The surface that the nanobody covered took in part of a helix, the loop after it and a neighbouring strand, with hydrophobic side chains at its centre and polar ones around the rim. It belonged to a RelE/ParE family toxin of a type II toxin-antitoxin system from Weeksellaceae, and the sequence used may be just one domain. All structures and binding effects described here were inferred by computation, not observed.

Target sequence: MVEKIIWTTQAKNELFDILDYWKNRNKSTIYSQKLFQLIQNQINLIILFPEIGRKTNFEDVRVKIIKEYLLFYEVKDSNLYILTIKSSKQNPNKFRIK

Starting nanobody: EVQLVESGGGLVQAGGSLRLSCAASGSSVRIRFVGWYRQAPGKQRVVVASINDKDDPRYSNSVKGRFTISRDNAKNTVYLQMNSLKPEDTAVYYCWLEDLNDNEYWGQGTQVTVSS

The two are predicted to dock like this:
Amino acid sequence: MVEKIIWTTQAKNELFDILDYWKNRNKSTIYSQKLFQLIQNQINLIILFPEIGRKTNFEDVRVKIIKEYLLFYEVKDSNLYILTIKSSKQNPNKFRIK
Amino acid sequence: EVQLVESGGGLVQAGGSLRLSCAASGSSVRIRFVGWYRQAPGKQRVVVASINDKDDPRYSNSVKGRFTISRDNAKNTVYLQMNSLKPEDTAVYYCWLEDLNDNEYWGQGTQVTVSS
Repeated sequence: MVEKIIWTTQAKNELFDILDYWKNRNKSTIYSQKLFQLIQNQINLIILFPEIGRKTNFEDVRVKIIKEYLLFYEVKDSNLYILTIKSSKQNPNKFRIK
Repeated sequence: EVQLVESGGGLVQAGGSLRLSCAASGSSVRIRFVGWYRQAPGKQRVVVASINDKDDPRYSNSVKGRFTISRDNAKNTVYLQMNSLKPEDTAVYYCWLEDLNDNEYWGQGTQVTVSS
């Protein structure tokens, strides 16, 4: 059972940059607040089902898609580590069915 | 395309029970996870219970022992049996589904109100 959520410095910075990007682009915090809530909701789901994220090429590291972002995480010693958040919109995105 | 329709919400006194249903319709949906979120007034939407494609249920600590999630594959329906209800359980309850391709689907929500 996950007992603690630990954000790496990289992931904290990336989250801040993402939220700040949308605040500045939209000249409003409305979407940034919704996106932050969605990320929190996804983290809570990961706590319930750590295996919900897809396996990556890195041992024990999984990824969950959240809108256009990829949240990379690992569960170790009852800690959920939020490792990094990357954009999924670099080039053709192969994980979409449609 | 998948559509989720919730039913079974309503008003109930504390200590009472409700059973929520969520019917999934659509061709050939392959479920990885299905479950329930709730959103209380002024709070964020949070997961309540989830069940995977191997019928392995999981519950948040706030509902463990009081709520039971189950599936009926023949009817493409997921249920949430809510017992020993508390005023703190008052929320809009949303059915949620994730398919094998990481697509998310949400119902429109059903109101549950627990009076003290």

Residues are numbered sequentially along each chain, not by an antibody scheme. In the starting model, the binder's Phe33, Val47, Ser50, Asn52, Arg58 and Trp96 covered a patch formed by the target's Leu45, Leu48, Phe49 and Ile52. Around it, the binder's Arg58, Glu98 and Asp102 made salt bridges to the target's Glu51, Lys64 and Arg54, respectively. This design was the first baseline. Each mutant was built on the baseline of the moment and compared with it, and every change was to the binder.

Phe33→Tyr + Pro57→Ala improved predicted binding. In CDR1, the tyrosine lay against the target's Phe49 and Ile52 just as the phenylalanine had, while position 57 in CDR2 made no lasting contact with either side chain. The binder's Val47 and Trp96 even lost touch with the target's Leu45 and Ile52, respectively. The contacts did not explain the gain, and neither change could be credited alone. Both entered the baseline.

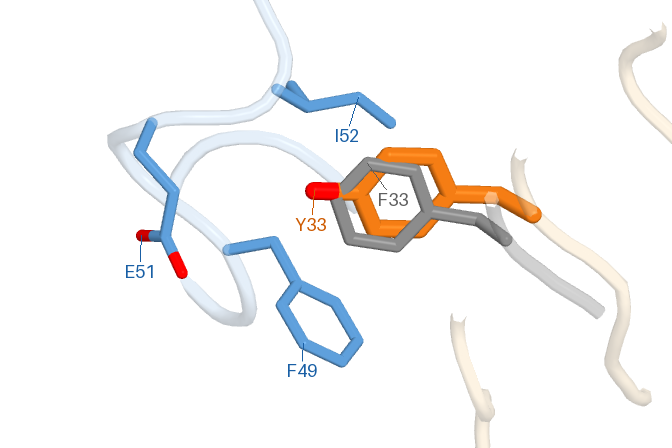
Phe33→Tyr beside the target's Phe49, Glu51 and Ile52, with the old side chain in gray, the new one in orange and target residues in blue. The close-ups each come from a single predicted structure, whose polar contacts are dashed; the text counts only contacts that most of the models share.

Tyr33→Gln + Asn52→Ser greatly underperformed in silico. No reliable binding arrangement emerged, so there were no new contacts to read. Tyr33 had covered the target's Phe49 and Ile52, whereas Asn52 in CDR2 had only grazed Phe49. Losing the ring seemed the likelier cause, though the pair could not be separated.

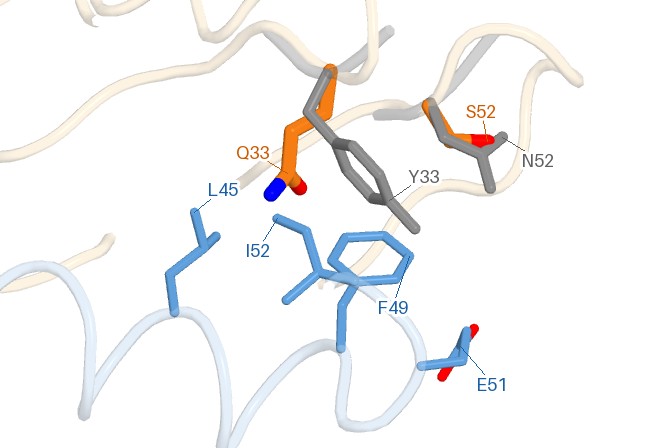
Tyr33→Gln + Asn52→Ser, laid onto the baseline pose, near the target's Leu45, Phe49, Glu51 and Ile52.

With Ser50→Pro, the nanobody was expected to be a much stronger binder. This CDR2 serine had touched only the target's Phe49, but proline reached Leu45 and Leu48 as well. Its compact, nonpolar ring probably filled the space between these side chains without burying a hydroxyl among them. The binder's Asn52 also settled against Phe49, and its Gln44 met the target's Gln37. Pro50 was carried forward.

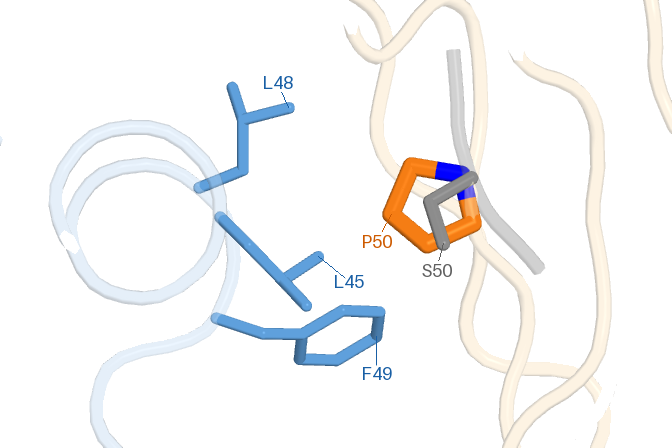
Ser50→Pro with the target's Leu45, Leu48 and Phe49.

Ser28→Asn + Pro50→Ser sharply reduced predicted binding. Position 28 in CDR1 stayed clear of the target, while the restored serine gave up the target's Leu45 and Leu48, and the binder's Asn52 and Asp56 slipped off Phe49. A new hydrogen bond from the binder's Tyr37 to the backbone of the target's Asn41 did not compensate. The result mirrored the previous mutant, pointing to the loss of proline.

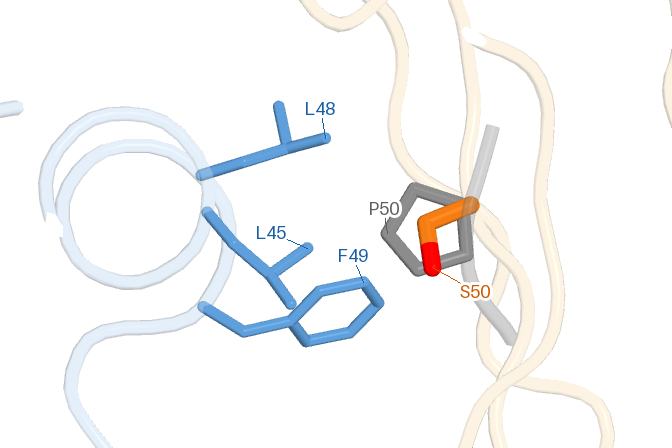
Pro50→Ser with the target's Leu45, Leu48 and Phe49.

Pro50→Asn was predicted to be very harmful. The complex could no longer be modelled with confidence. An amide needs hydrogen-bond partners, which the side chains of the target's Leu45, Leu48 and Phe49 could not readily offer, so asparagine probably suited this site as poorly as serine had.

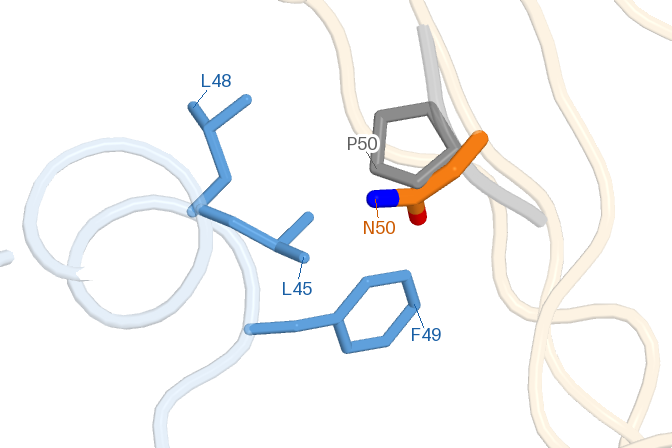
Pro50→Asn, superimposed on the baseline pose, beside the target's Leu45, Leu48 and Phe49.

Tyr33→Phe + Asp56→Asn left predicted binding essentially unchanged. Phenylalanine kept the contacts with the target's Phe49 and Ile52, suggesting that the tyrosine hydroxyl was dispensable. In CDR2, Asn56 removed a negative charge near the target's Glu51 but only brushed Phe49, and the binder's Trp96 regained Ile52. Small effects may have cancelled, and the baseline stayed as it was.

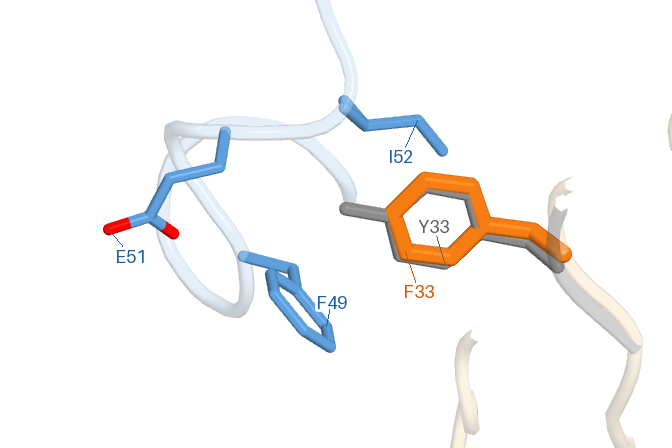
Tyr33→Phe near the target's Phe49, Glu51 and Ile52.

Asp99→Ser was predicted to be harmless. This CDR3 aspartate had only skimmed the target's Arg54, and serine made no steady contact. Opposite charges that hardly meet probably contribute little. With nothing gained, the change was not kept.

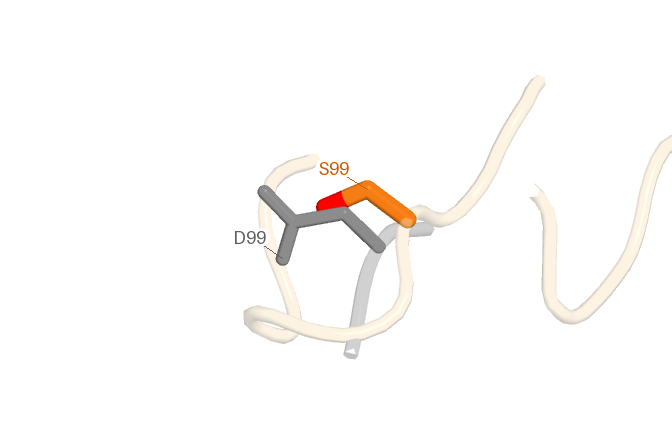
Asp99→Ser, with no target residue close enough to be drawn.

Asp56→Thr + Arg58→Tyr gave a far poorer predicted binder, which could not be placed reliably on the target. Arg58 in CDR2 had lain along the target's Leu48 and Phe49, hydrogen-bonded to the Leu48 backbone and paired with Glu51. Tyrosine has neither its charge nor its flexible reach. That was a plausible cause, but Asp56, which had touched Phe49, changed too.

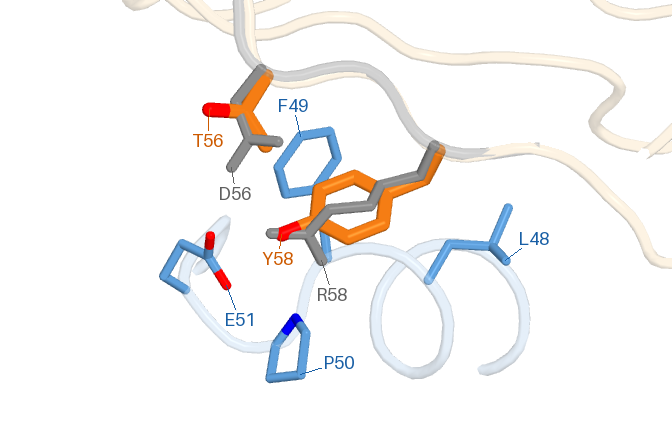
Asp56→Thr + Arg58→Tyr, laid onto the baseline pose, with the target's Leu48, Phe49, Pro50 and Glu51.

Val34→Ser + Glu98→Leu outperformed the baseline in silico. Position 98 in CDR3 traded its salt bridge with the target's Lys64 for nonpolar contact with Ile52, which the binder's Trp96 now touched too. The binder's Asp56 also no longer sat close to the like-charged Glu51 of the target. Exposed salt bridges compete with water, so covering Ile52 may have been worth more. Position 34 in CDR1 made no direct contact, but an indirect effect could not be excluded. Both changes joined the baseline.

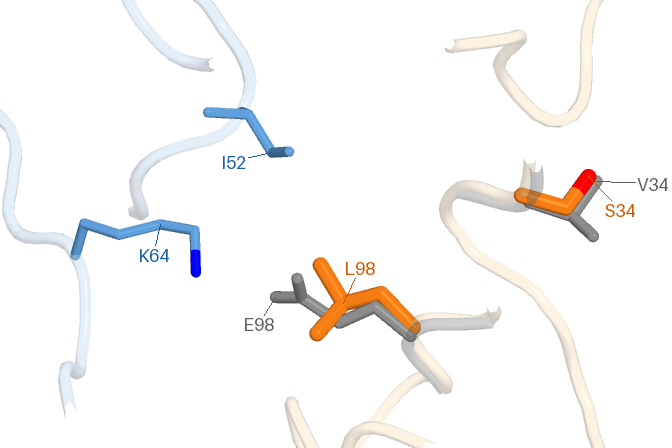
Val34→Ser + Glu98→Leu, with the target's Ile52 and Lys64.

Asp55→Gly + Leu100→Trp made no real difference to predicted binding. Position 55 in CDR2 lay away from the target. Position 100 in CDR3 hydrogen-bonded to the target's Arg54 through its own backbone, which tryptophan did equally well. Neither change was retained.

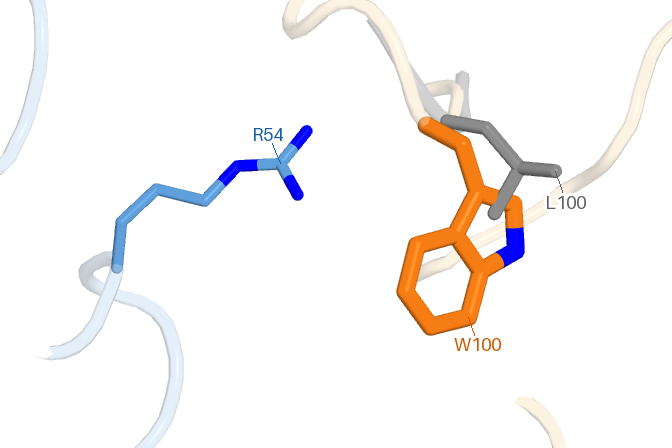
Leu100→Trp beside the target's Arg54.

Pro50→Ser + Asn52→Asp was expected to be a much weaker binder. No trustworthy pose was found. The mutant removed the proline from the target's Leu45, Leu48 and Phe49 and put a charge where Asn52 had touched Phe49. Earlier results made the lost proline a sufficient explanation, although the aspartate may have added to the damage.

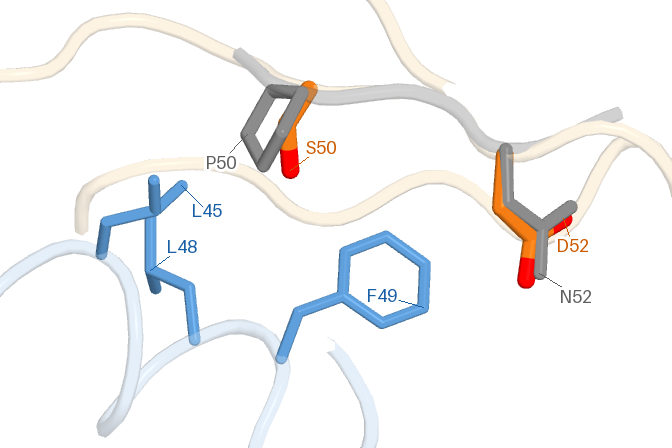
Pro50→Ser + Asn52→Asp, superimposed on the baseline pose, near the target's Leu45, Leu48 and Phe49.

Tyr33→Leu + Leu98→Ile underperformed by a wide margin in silico. Leu33 still touched the target's Phe49 and Ile52, and Ile98 still touched Ile52, although the binder's Trp96 lost that residue. So small a shift in contacts hardly accounted for the drop. Shape may have mattered, since leucine lacks a flat aromatic face and isoleucine branches closer to the backbone than leucine does.

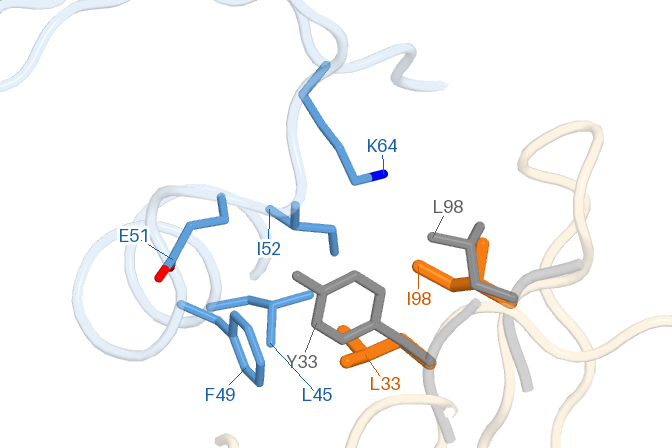
Tyr33→Leu + Leu98→Ile among the target's Leu45, Phe49, Glu51, Ile52 and Lys64.

Predicted binding was greatly reduced by Leu98→Arg + Asn101→Asp. Arg98 kept contact with the target's Ile52 and hydrogen-bonded to its backbone, but brought a positive charge close to Lys64. Meanwhile, the binder's Arg32 in CDR1 lost its own bond to that backbone and its contact with the target's Arg54. Position 101 in CDR3 lost only a glancing touch of Arg54. Repulsion and the displacement of Arg32 seemed the likeliest causes.

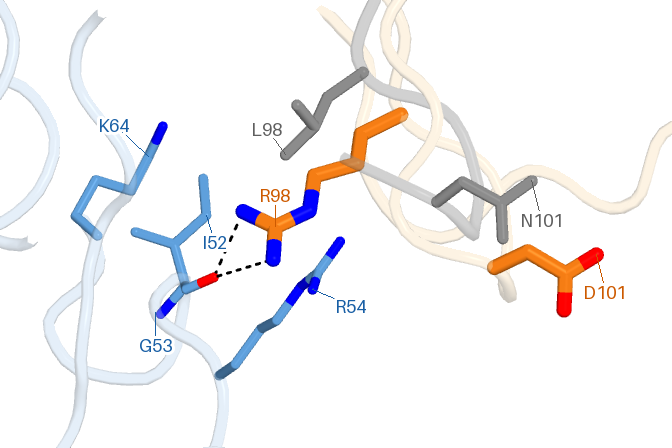
Leu98→Arg + Asn101→Asp near the target's Ile52, Gly53, Arg54 and Lys64.

Asn103→Arg performed on a par with the baseline in silico. Neither side chain at this CDR3 position engaged the target, so the added charge apparently had nothing to act on. It was not carried forward.

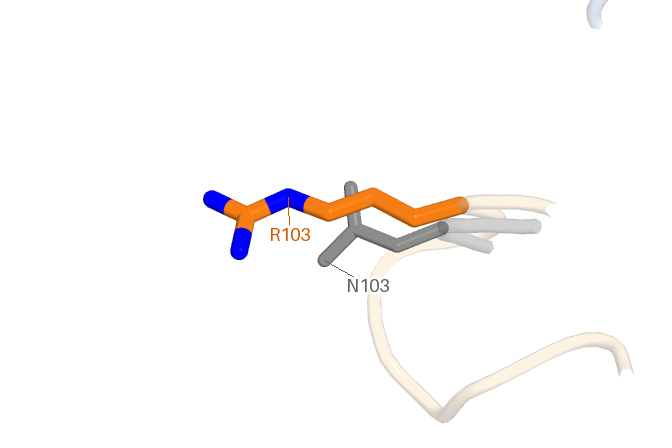
Asn103→Arg, with no target residue near enough to be shown.

Trp96→Thr was predicted to be harmful. The large CDR3 tryptophan had spanned the target's Leu45 and Ile52, and threonine reached neither. The binder's Tyr33 gained a hydrogen bond to the backbone of the target's Glu51, but this apparently could not replace the lost hydrophobic cover.

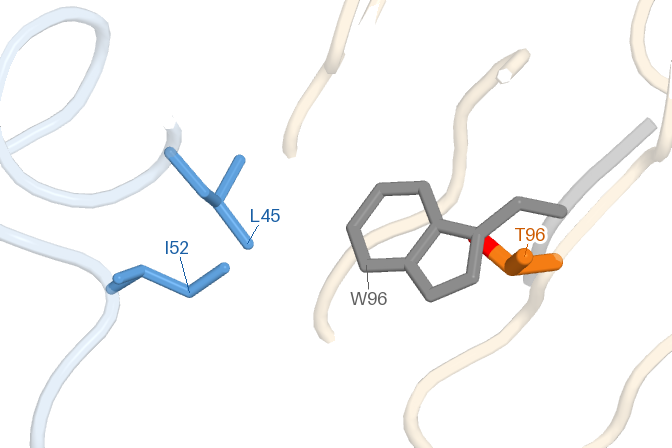
Trp96→Thr with the target's Leu45 and Ile52.

Leu100→Trp on its own left predicted binding unchanged. The backbone hydrogen bond to the target's Arg54 persisted, and the larger ring found nothing further to touch. This agreed with the earlier paired mutant, and Leu100 remained in the baseline.

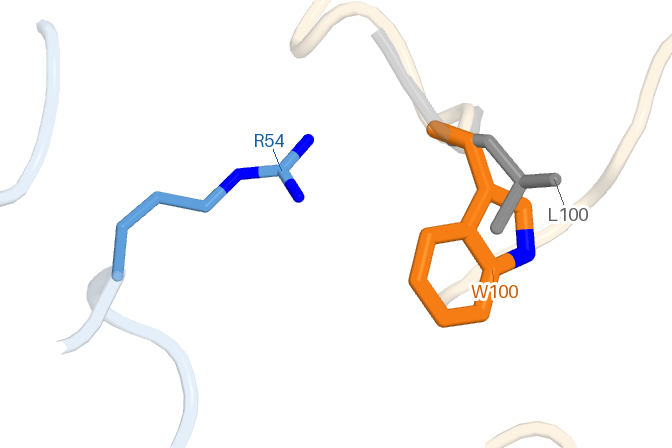
Leu100→Trp next to the target's Arg54.

Tyr33→Ser + Tyr59→Met produced a poorer predicted binder. Serine scarcely reached the target's Phe49 and Ile52, while position 59 in CDR2 grazed Leu48 before and after. The binder's Arg45, Val47 and Arg58 also lost interactions with the target's Asn41, Asn44 and Leu48, respectively. Removing the ring at position 33 may have loosened the wider interface, though its effect was not isolated.

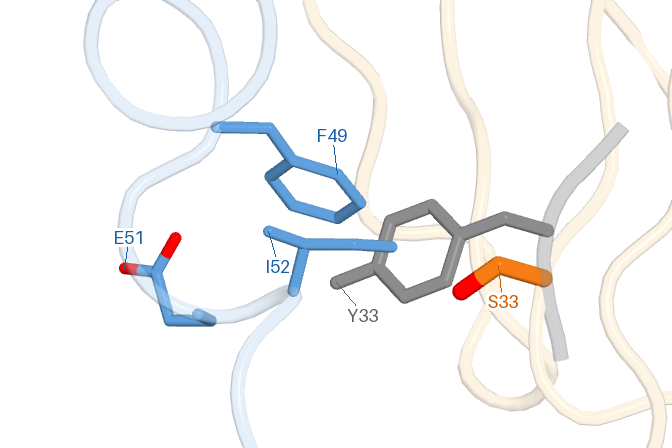
Tyr33→Ser beside the target's Phe49, Glu51 and Ile52.

Tyr33→Thr + Asn52→Asp also reduced predicted binding. Thr33 still touched the target's Phe49 and Ile52, and Asp52 still touched Phe49. However, the binder's Arg32, Val47 and Trp96 drew away from the target's Arg54, Asn44 and Ile52, respectively, with only the binder's Asp102 gaining contact, on Arg54. Either the smaller side chain or the new charge could have disturbed the fit.

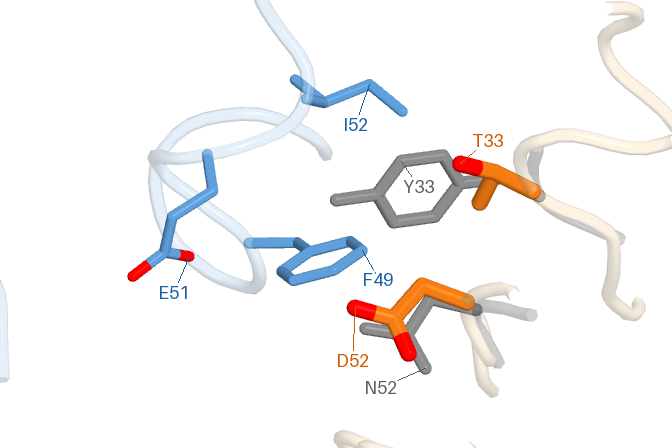
Tyr33→Thr + Asn52→Asp near the target's Phe49, Glu51 and Ile52.

Pro50→Ser + Leu100→Gly was a far poorer predicted binder. Glycine preserved the backbone bond to the target's Arg54, but serine again kept Phe49 while losing Leu45 and Leu48. The binder's Trp96 left the target's Ile52, and its Asp56 moved back near Glu51. Position 50 was the probable cause, though a more flexible CDR3 could have contributed.

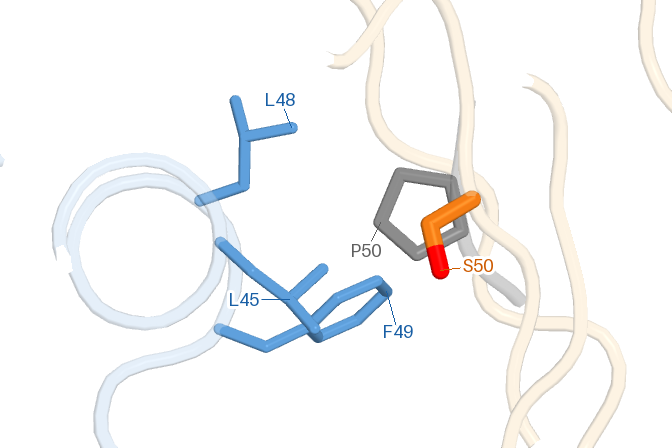
Pro50→Ser beside the target's Leu45, Leu48 and Phe49.

The best design overall carried Phe33→Tyr + Val34→Ser + Ser50→Pro + Pro57→Ala + Glu98→Leu. It was expected to be a much stronger binder than the starting nanobody, and its interface was modelled with confidence.

Final nanobody: EVQLVESGGGLVQAGGSLRLSCAASGSSVRIRYSGWYRQAPGKQRVVVAPINDKDDARYSNSVKGRFTISRDNAKNTVYLQMNSLKPEDTAVYYCWLLDLNDNEYWGQGTQVTVSS

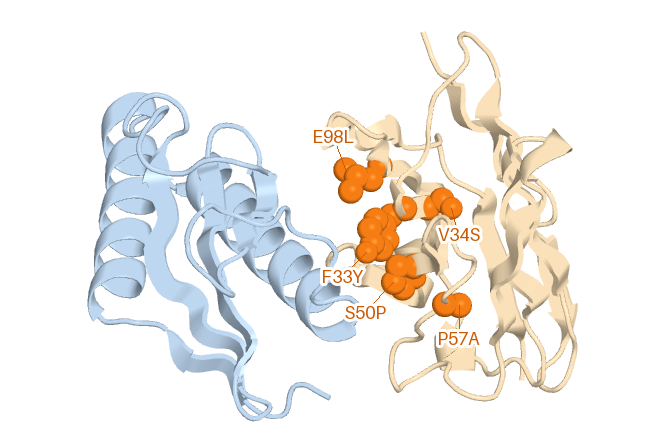
The final complex, with the target in pale blue, the binder in pale orange and the side chains that differ from the start as orange spheres.

Taken together, the predictions favored close-fitting, nonpolar cover of the target's Leu45, Leu48, Phe49 and Ile52. The clearest preferences in the binder, each tested alone, were for proline at position 50, against Leu45, Leu48 and Phe49, and for the bulk of tryptophan at 96, across Leu45 and Ile52. Paired changes suggested an aromatic ring at 33, either tyrosine or phenylalanine, and leucine at 98.

Around that core, the favored design kept the binder's Arg32 and Arg58 bonded to the target's backbone and its Asp102 paired with the target's Arg54, although none of these was tested alone. Binder positions 55, 99, 100 and 103 tolerated the side chains that were neutral above, but offered no predicted gain. The predictions argued against serine or asparagine at 50 and a small residue at 96. Less directly, they also disfavored a non-aromatic residue at 33, the loss of Arg58, and a positive charge at 98, next to the target's Lys64.